Scientist: Our target is a DUF596 domain-containing protein from Roseateles sp., and the binder is an 80-residue minibinder.

The target sequence is MKQERYEWIRDSSEGMELDAVWDYVMEDACTFEDRKALFLHVLERLLREGNIKLIHMDTDIPMRGTVKEQIQQFSDAFPKTMDEMDLGEGNGIGLWFLTEQCPGGSAWQVPPLTGDQLPE

The starting binder is SRRIEELKEQILTIIYSVPIIEEVRENAEKFIEAVENGGSYRTITKYLSRIVNGQDVPVALLAAMVFLRRELGIEKKANA

Modelled complex:
Amino acid sequence: MKQERYEWIRDSSEGMELDAVWDYVMEDACTFEDRKALFLHVLERLLREGNIKLIHMDTDIPMRGTVKEQIQQFSDAFPKTMDEMDLGEGNGIGLWFLTEQCPGGSAWQVPPLTGDQLPE
Amino acid sequence: SRRIEELKEQILTIIYSVPIIEEVRENAEKFIEAVENGGSYRTITKYLSRIVNGQDVPVALLAAMVFLRRELGIEKKANA
């Protein structure tokens, strides 16, 4: 994925949930498998660059593990088909991300307060 | 915005003209109320998530709610 395309997706999805990222990678993929791979790549970059943290949406508790382990949790739980992703309809809007089967959701990070790298 | 108003009208049309379970209607109504009252993205997502796995929920309703929520995210960033 080109750097400018990643930056556009990051900026466009900021403050939203992961289904927005799924929607925005659609035009960059020809198959469900390619779209899944692109989504996981973008998710990994968002995590490594500090743009998001993943949380359990029912409890707000941060997901455990390294970035790689969190990506593996998503890969293991990920729908195998577009029908499963869309809860039976195949329209590509990513309803699965709103279900309990999804391991977590995005918490977009705000830069630290002025004069310090971390909140006091 | 006009897109947000169009999506709100679409949701309201569906929940009052298509046979649906009362729980679905109530959460869609709370979703719309939260949108109109400037509710947080998380609160709005909560009402959508409650019905996404529901039996016999119209796909058009879920799609309109997803798109309305996305338009709100776009609008909030444009106004930031």

What is the site like?

Colleague: It mixes acidic target residues, including Glu17, Asp19, Asp23 and Asp60, with hydrophobic ones such as Met16, Ile93, Leu95 and Leu98. The binder meets them with helices 3 and 4. All structures and binding changes here are computed predictions, not measurements. Each mutant is compared with the baseline, the best binder so far.

Scientist: In binder helix 3, Tyr41 rests against target Met16 and Glu17, and Asn53 against target Thr99. Would dropping Tyr41Met/Asn53Arg mean missing a better binder?

Colleague: No, predicted binding declines sharply. The mutant has no reliable placement on the target, so I can't describe new contacts or say which replacement is responsible.

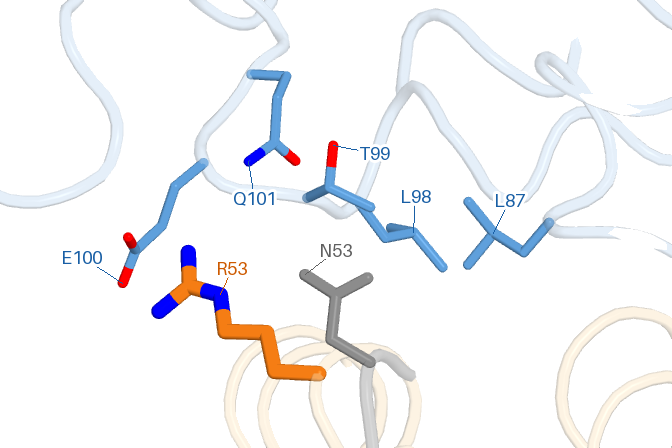
Asn53Arg is laid onto the earlier design's pose, old side chain gray and new orange, with target Leu98, Thr99 and Glu100 in blue. Here and below, any dashes link polar atoms that lie close in one sampled model; only those that persist from model to model count as bonds in the text.

Scientist: Binder Arg69, in helix 4, forms a salt bridge with target Asp19. Claim: Arg69Trp binds better than the baseline. Agree or disagree?

Colleague: Agree, it is predicted to bind better, and becomes the baseline. Trp69 lies against target Asp19 and Leu98, while binder Asn53 gains hydrogen bonds to the target backbone at Leu98 and Glu100. Some packing elsewhere disappears, but covering Leu98 with a broad ring may help outweigh that and the lost salt bridge.

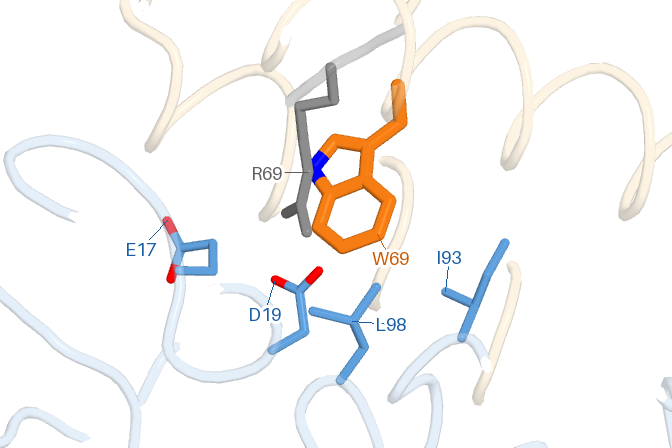
Arg69Trp is shown with target Glu17, Asp19, Ile93 and Leu98.

Scientist: Binder Thr45, in helix 3, sits against target Glu17. Might Thr45Phe be expected to bind more poorly?

Colleague: Yes, much poorer binding is expected. Phe45 keeps that contact and reaches target Met57 and Leu98, but binder Trp69 loses Leu98. The rings may be competing for space.

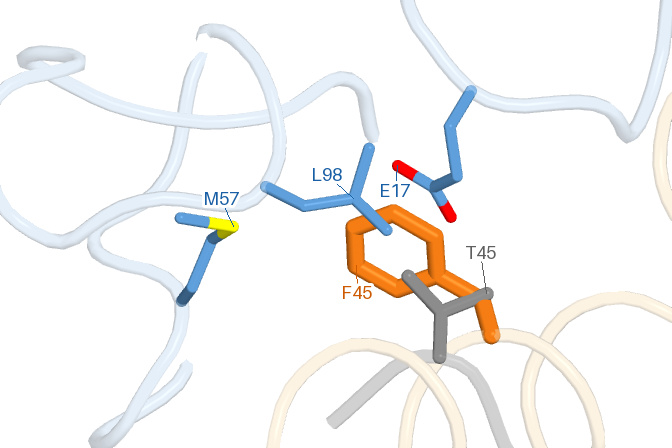
Thr45Phe is shown with target Glu17, Met57 and Leu98.

Scientist: Thr45Phe/Val52Arg also replaces binder Val52, a helix 3 contact with target Leu98. What's your best estimate: does it strengthen, weaken or preserve binding?

Colleague: Weakens it greatly, by this estimate, and no dependable complex emerges. A charge beside leucine seems unfavorable, but Thr45Phe alone is already damaging.

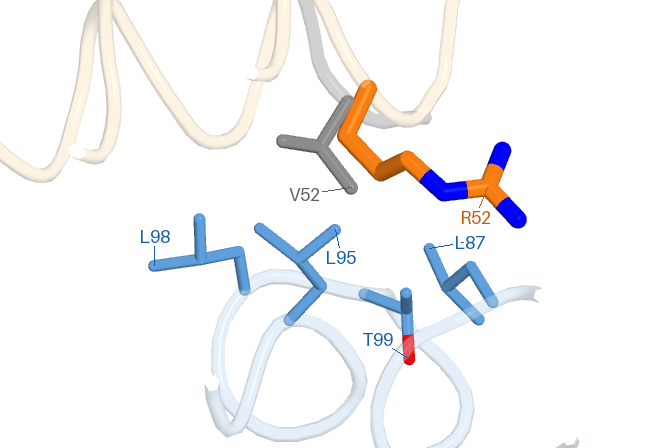
Val52Arg is shown with target Leu87, Leu95, Leu98 and Thr99.

Scientist: Binder Val66, in helix 4, nestles against target Ile93 and Leu95. Briefly: Val66Leu and binding?

Colleague: Impairs it severely, in the prediction. Leu66 touches the same residues, so the contacts don't explain this. Perhaps the shorter, beta-branched valine fits more closely.

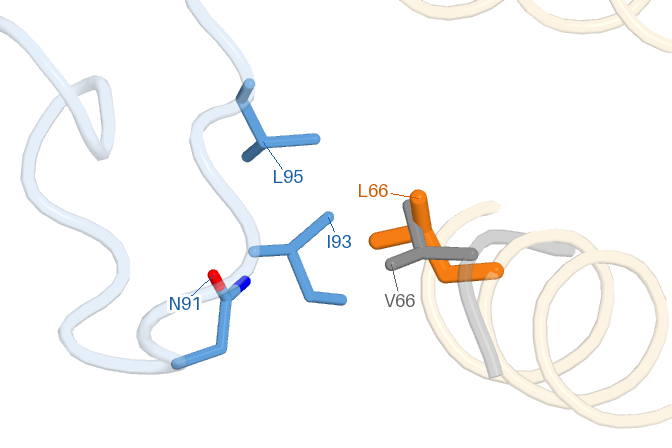
Val66Leu is shown with target Asn91, Ile93 and Leu95.

Scientist: In binder helix 3, Arg42 touches target Ile55 and Met57 and pairs with Asp60, while Arg50 has no lasting partner on the target. If I skip Arg42Glu/Arg50Lys, do I miss a better binder?

Colleague: No, computed binding falls steeply. Neither new residue holds the target, and binder Tyr41 loses target Met16. I suspect the charge reversal near target Glu17 and Asp60, though this pair doesn't isolate it.

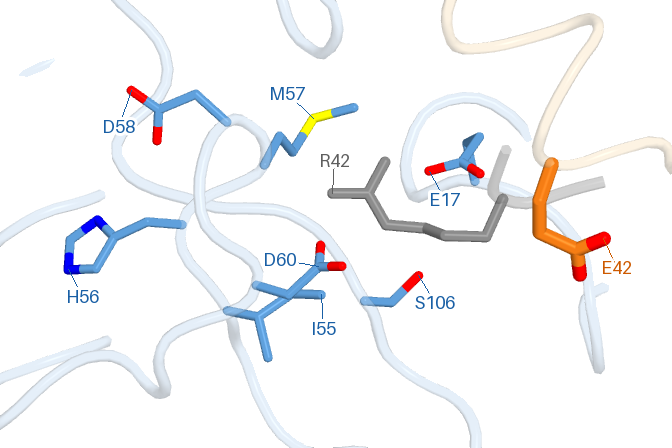
Arg42Glu is shown with target Glu17, Ile55, Met57 and Asp60.

Scientist: Binder Lys46, in helix 3, only grazes target Met57. Suppose I claim Lys46Leu beats the baseline. Do you agree?

Colleague: I disagree; it is predicted to bind worse. Leu46 just brushes target Met57 and Asp58. Losing a positive charge near an acidic loop may matter even without close contact.

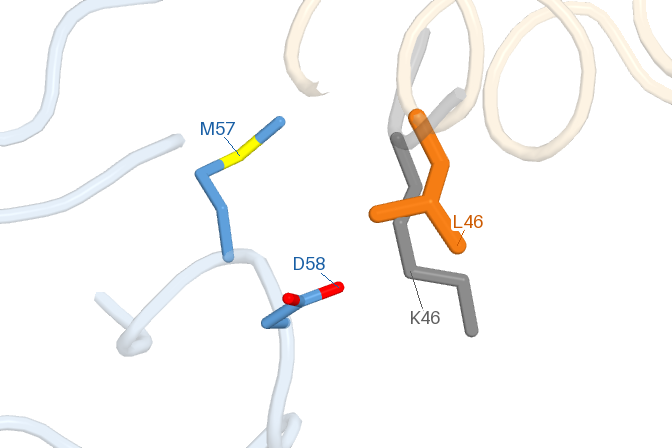
Lys46Leu is shown with target Met57 and Asp58.

Scientist: Binder Arg70, in helix 4, forms a salt bridge with target Asp23 and touches Ile93, whereas binder Arg50 is unengaged. Should we expect poorer binding from Arg50Lys/Arg70Gln?

Colleague: No, expected binding is similar, and the baseline stays. Lys50 remains unengaged, Gln70 keeps target Ile93, and binder Lys76 gains target Met16. The salt bridge appears dispensable. Arg50Lys also looks tolerated, pointing to Arg42Glu as the earlier problem.

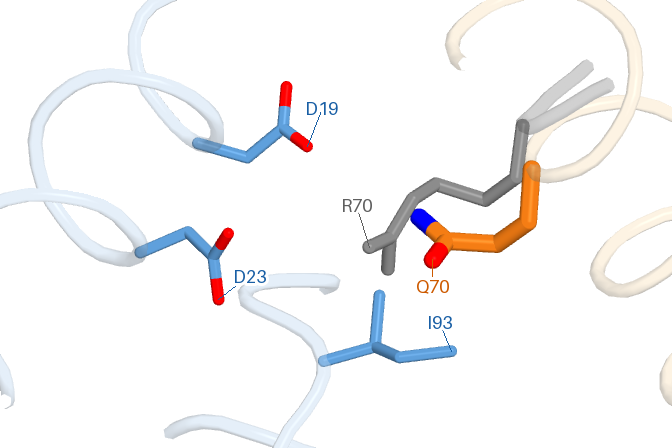
Arg70Gln is shown with target Asp19, Asp23 and Ile93.

Scientist: Binder Thr45 touches target Glu17, and binder Trp69 covers target Asp19 and Leu98. Would you estimate that Thr45Phe/Trp69Met strengthens, weakens or preserves binding?

Colleague: Weakens it, by this prediction, though less than Thr45Phe alone. Phe45 again reaches target Met57 and Leu98, Met69 makes no sustained contact, and binder Ser49 and Asn53 lose their hydrogen bonds to the target backbone. The milder loss fits the idea of competing rings.

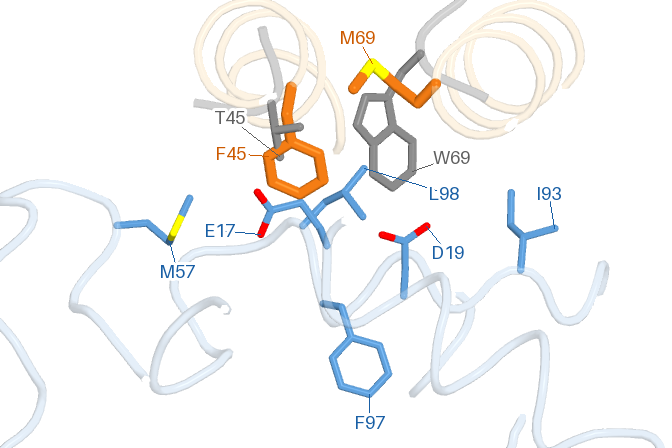
Thr45Phe/Trp69Met is shown with target Glu17, Asp19, Met57 and Leu98.

Scientist: Tyr41Trp/Val52Tyr changes the binder's contacts with target Met16 and Glu17, and with Leu98, respectively. Would leaving it out cost us a better binder?

Colleague: No, modelled binding is far worse, and the bound arrangement is uncertain. Larger rings may crowd the interface, but their effects can't be separated.

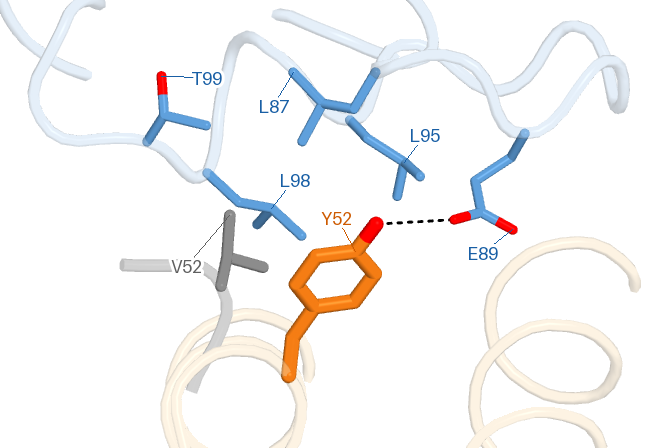
Val52Tyr is shown with target Leu87, Leu95, Leu98 and Thr99.

Scientist: In binder helix 3, Lys46 skims target Met57, and Ser49 hydrogen-bonds to the backbone of target Leu98. Claim: Lys46Arg/Ser49Ala is the better binder. Agree or disagree?

Colleague: Agree, predicted binding improves, and both replacements join Arg69Trp in the baseline. Arg46 takes over the salt bridge to target Asp60 from binder Arg42, Ala49 lightly touches target Leu98, and binder Lys77 gains a hydrogen bond to the backbone of target Glu14. Arginine's reach plausibly helps, but neither replacement can take sole credit.

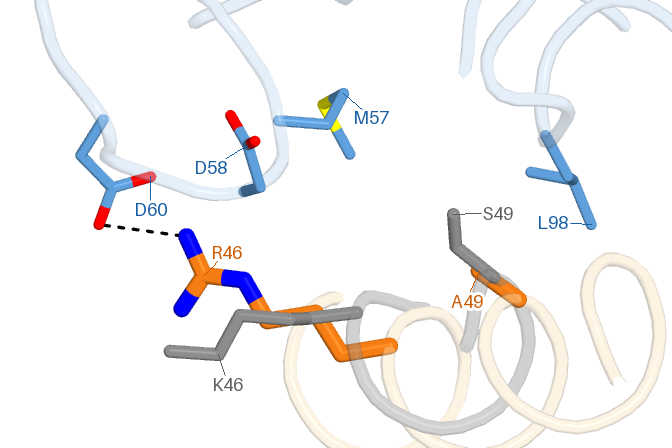
Lys46Arg/Ser49Ala is shown with target Met57, Asp58, Asp60 and Leu98.

Scientist: Binder Arg42 now pairs with target Glu17, touches Met57 and hydrogen-bonds to the Ser106 backbone. Binder Lys76, in helix 4, meets target Gly15. Might Arg42Gln/Lys76Asp bind more poorly?

Colleague: Yes, far poorer binding is expected. Gln42 only skims target Gly15, Glu17 and Ser106, and Asp76 disengages. Both replacements make the binder less positive, which probably suits this acidic surface badly.

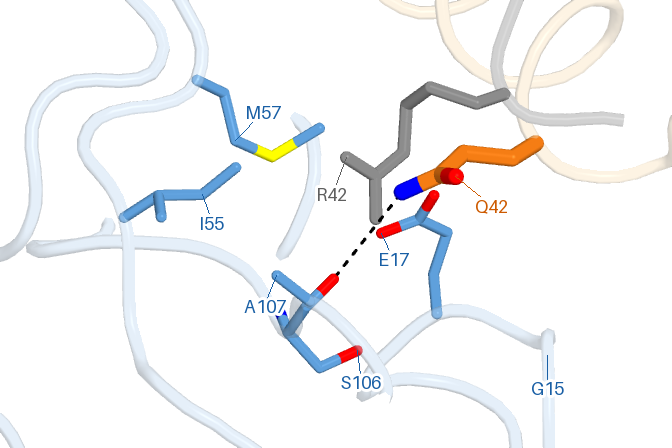
Arg42Gln is shown with target Gly15, Glu17, Met57 and Ser106.

Scientist: Binder Thr45 still rests on target Glu17. On this baseline, does Thr45Phe strengthen, weaken or preserve binding?

Colleague: Weakens it greatly, by the computed estimate. The ring adds target Met57 and Leu98, while binder Lys77 loses target Glu14 and Met16. Binder Trp69 shows no lost contact here, so a general problem of bulk seems likelier than ring competition alone.

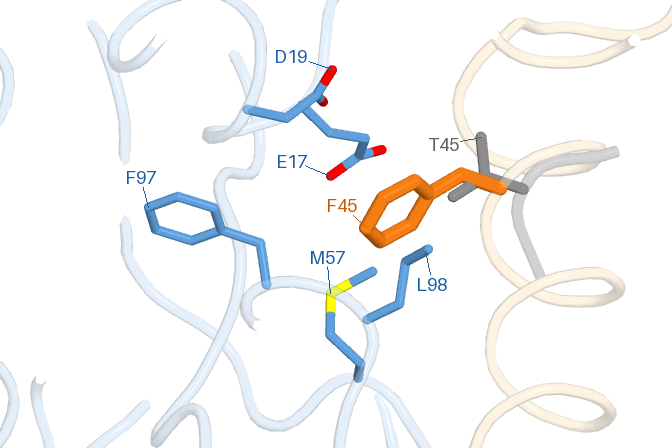
Thr45Phe is shown with target Glu17, Asp19, Met57, Phe97 and Leu98.

Scientist: Binder Val52 leans on target Leu98. Briefly: Val52Arg alone and binding?

Colleague: Impairs it badly in the prediction, leaving no trustworthy placement. This replacement is enough by itself, probably because it puts a long, charged side chain among the target's leucines.

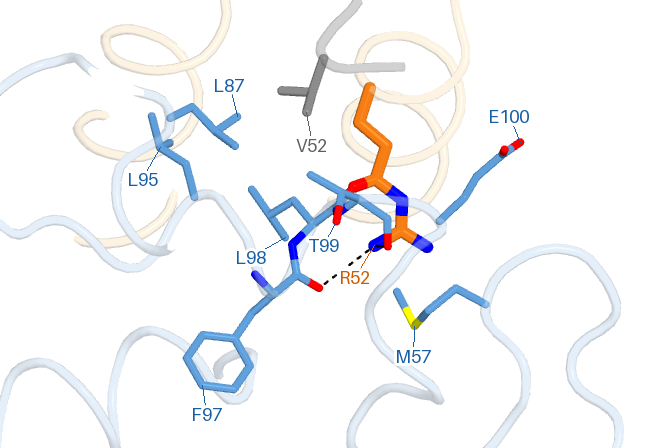
Val52Arg is shown with target Leu87, Leu95, Phe97 and Leu98.

Scientist: Binder Tyr41 touches target Met16, and binder Arg42 holds target Glu17, Met57 and Ser106. Would I overlook a better binder by dropping Tyr41Trp/Arg42Asn?

Colleague: No, predicted binding is much weaker. Trp41 only grazes target Gly15, Met16 and Glu17, Asn42 hardly reaches Glu17, and binder Lys76 loses Gly15. Lost charge, added bulk or both could be responsible.

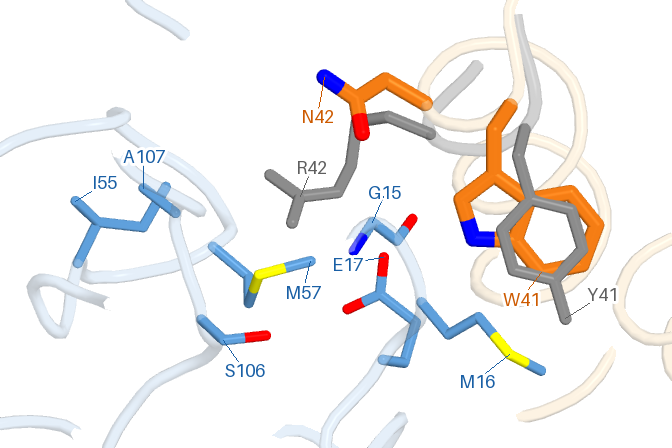
Tyr41Trp/Arg42Asn is shown with target Gly15, Met16, Glu17 and Met57.

Scientist: Take the same binder Arg42, with those same partners. Claim: Arg42Lys improves on the baseline. Agree or disagree?

Colleague: Agree, modelled binding is better, and Arg42Lys is carried forward. Lys42 keeps the target Glu17 salt bridge, Met57 contact and Ser106 backbone bond, and also lies against Glu17, although binder Lys77 loses its bond to target Glu14. The slimmer side chain may fit better while retaining the charge.

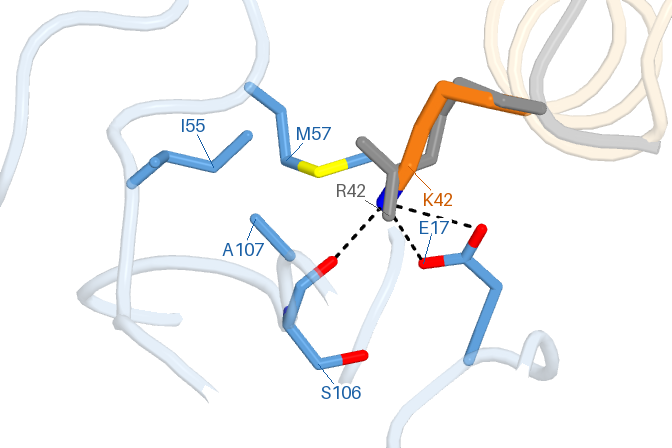
Arg42Lys is shown with target Glu17, Met57 and Ser106.

Scientist: Binder Glu36, in helix 2, has no regular contact with the target, while binder Val52 meets target Leu98. Might Glu36Arg/Val52Arg bind less well?

Colleague: Yes, a large loss is expected, with no well-defined complex. Val52Arg could account for that, so we learn little about Glu36Arg.

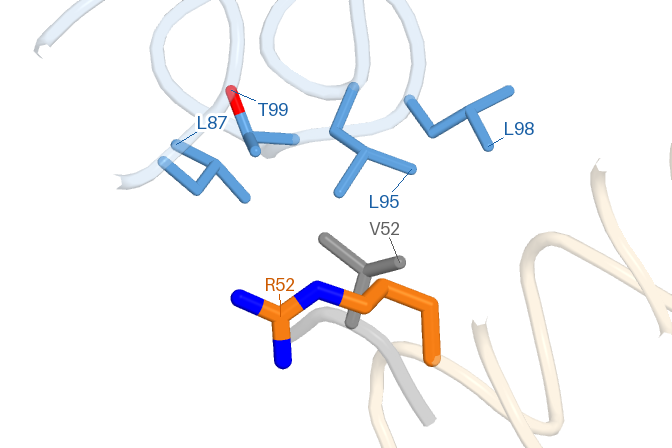
Val52Arg is shown with target Leu87, Leu95, Leu98 and Thr99.

Scientist: Binder Tyr16, in helix 1, lacks a stable target partner, and binder Thr45 adjoins target Glu17. Your estimate for Tyr16Arg/Thr45Phe: stronger, weaker or unchanged?

Colleague: Much weaker, as predicted here. Arg16 stays unengaged, and Phe45 again adds target Met57 and Leu98. Helix 4 gains some packing, but binder Lys42 loses its packing against target Glu17, Arg46 its hydrogen bond to the target Met57 backbone, and Trp69 its contact with target Leu98. The phenylalanine probably disturbs its neighbors.

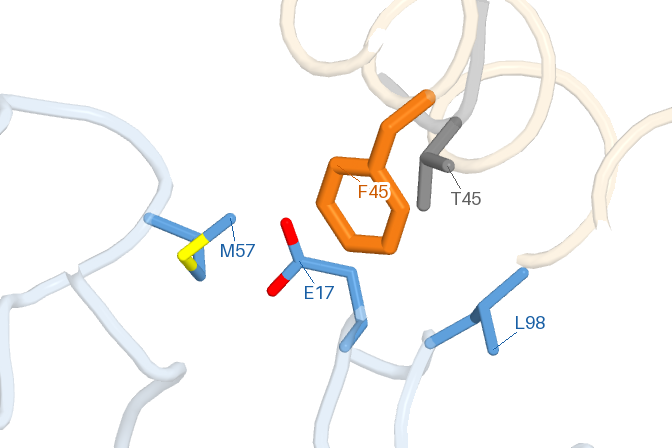
Thr45Phe is shown with target Glu17, Met57 and Leu98.

Scientist: Which design comes out best overall?

Colleague: Arg42Lys/Lys46Arg/Ser49Ala/Arg69Trp. It is predicted to bind far better than the start, with a confidently modelled interface.

Its sequence is SRRIEELKEQILTIIYSVPIIEEVRENAEKFIEAVENGGSYKTITRYLARIVNGQDVPVALLAAMVFLWRELGIEKKANA

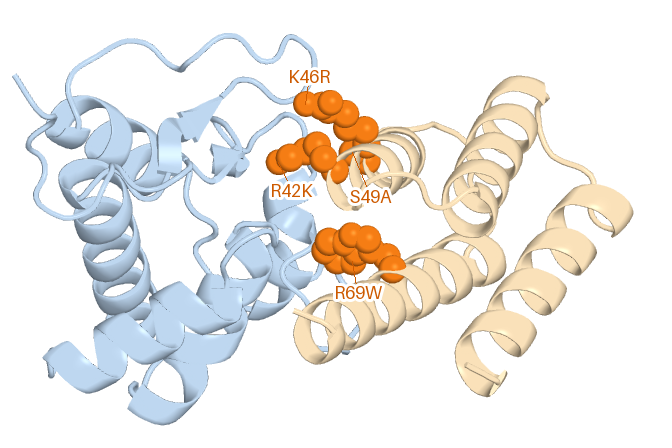
The final complex shows the target in pale blue and the binder in pale orange, with side chains that differ from the start as orange spheres.

Scientist: So what does this target want from a binder?

Colleague: The predictions favor positive side chains on binder helix 3: lysine at 42 for target Glu17 and the Ser106 backbone, and arginine at 46, introduced with alanine at 49, for target Asp60. They also favor surrounding target Leu98 with binder Leu48, Val52 and a broad Trp69, while Asn53 hydrogen-bonds to the nearby target backbone. Binder Tyr41 covers target Met16, Val66 fits target Ile93 and Leu95, and Lys76 and Lys77 reach the target stretch from Asp11 to Met16. Binder positions 50 and 70 appear more forgiving.

They disfavor removing positive charge at binder positions 42 and 46, or swapping the compact Thr45, Val52 and Val66 for the larger residues tried. A side chain that touches more of the target can still give a poorer predicted binder.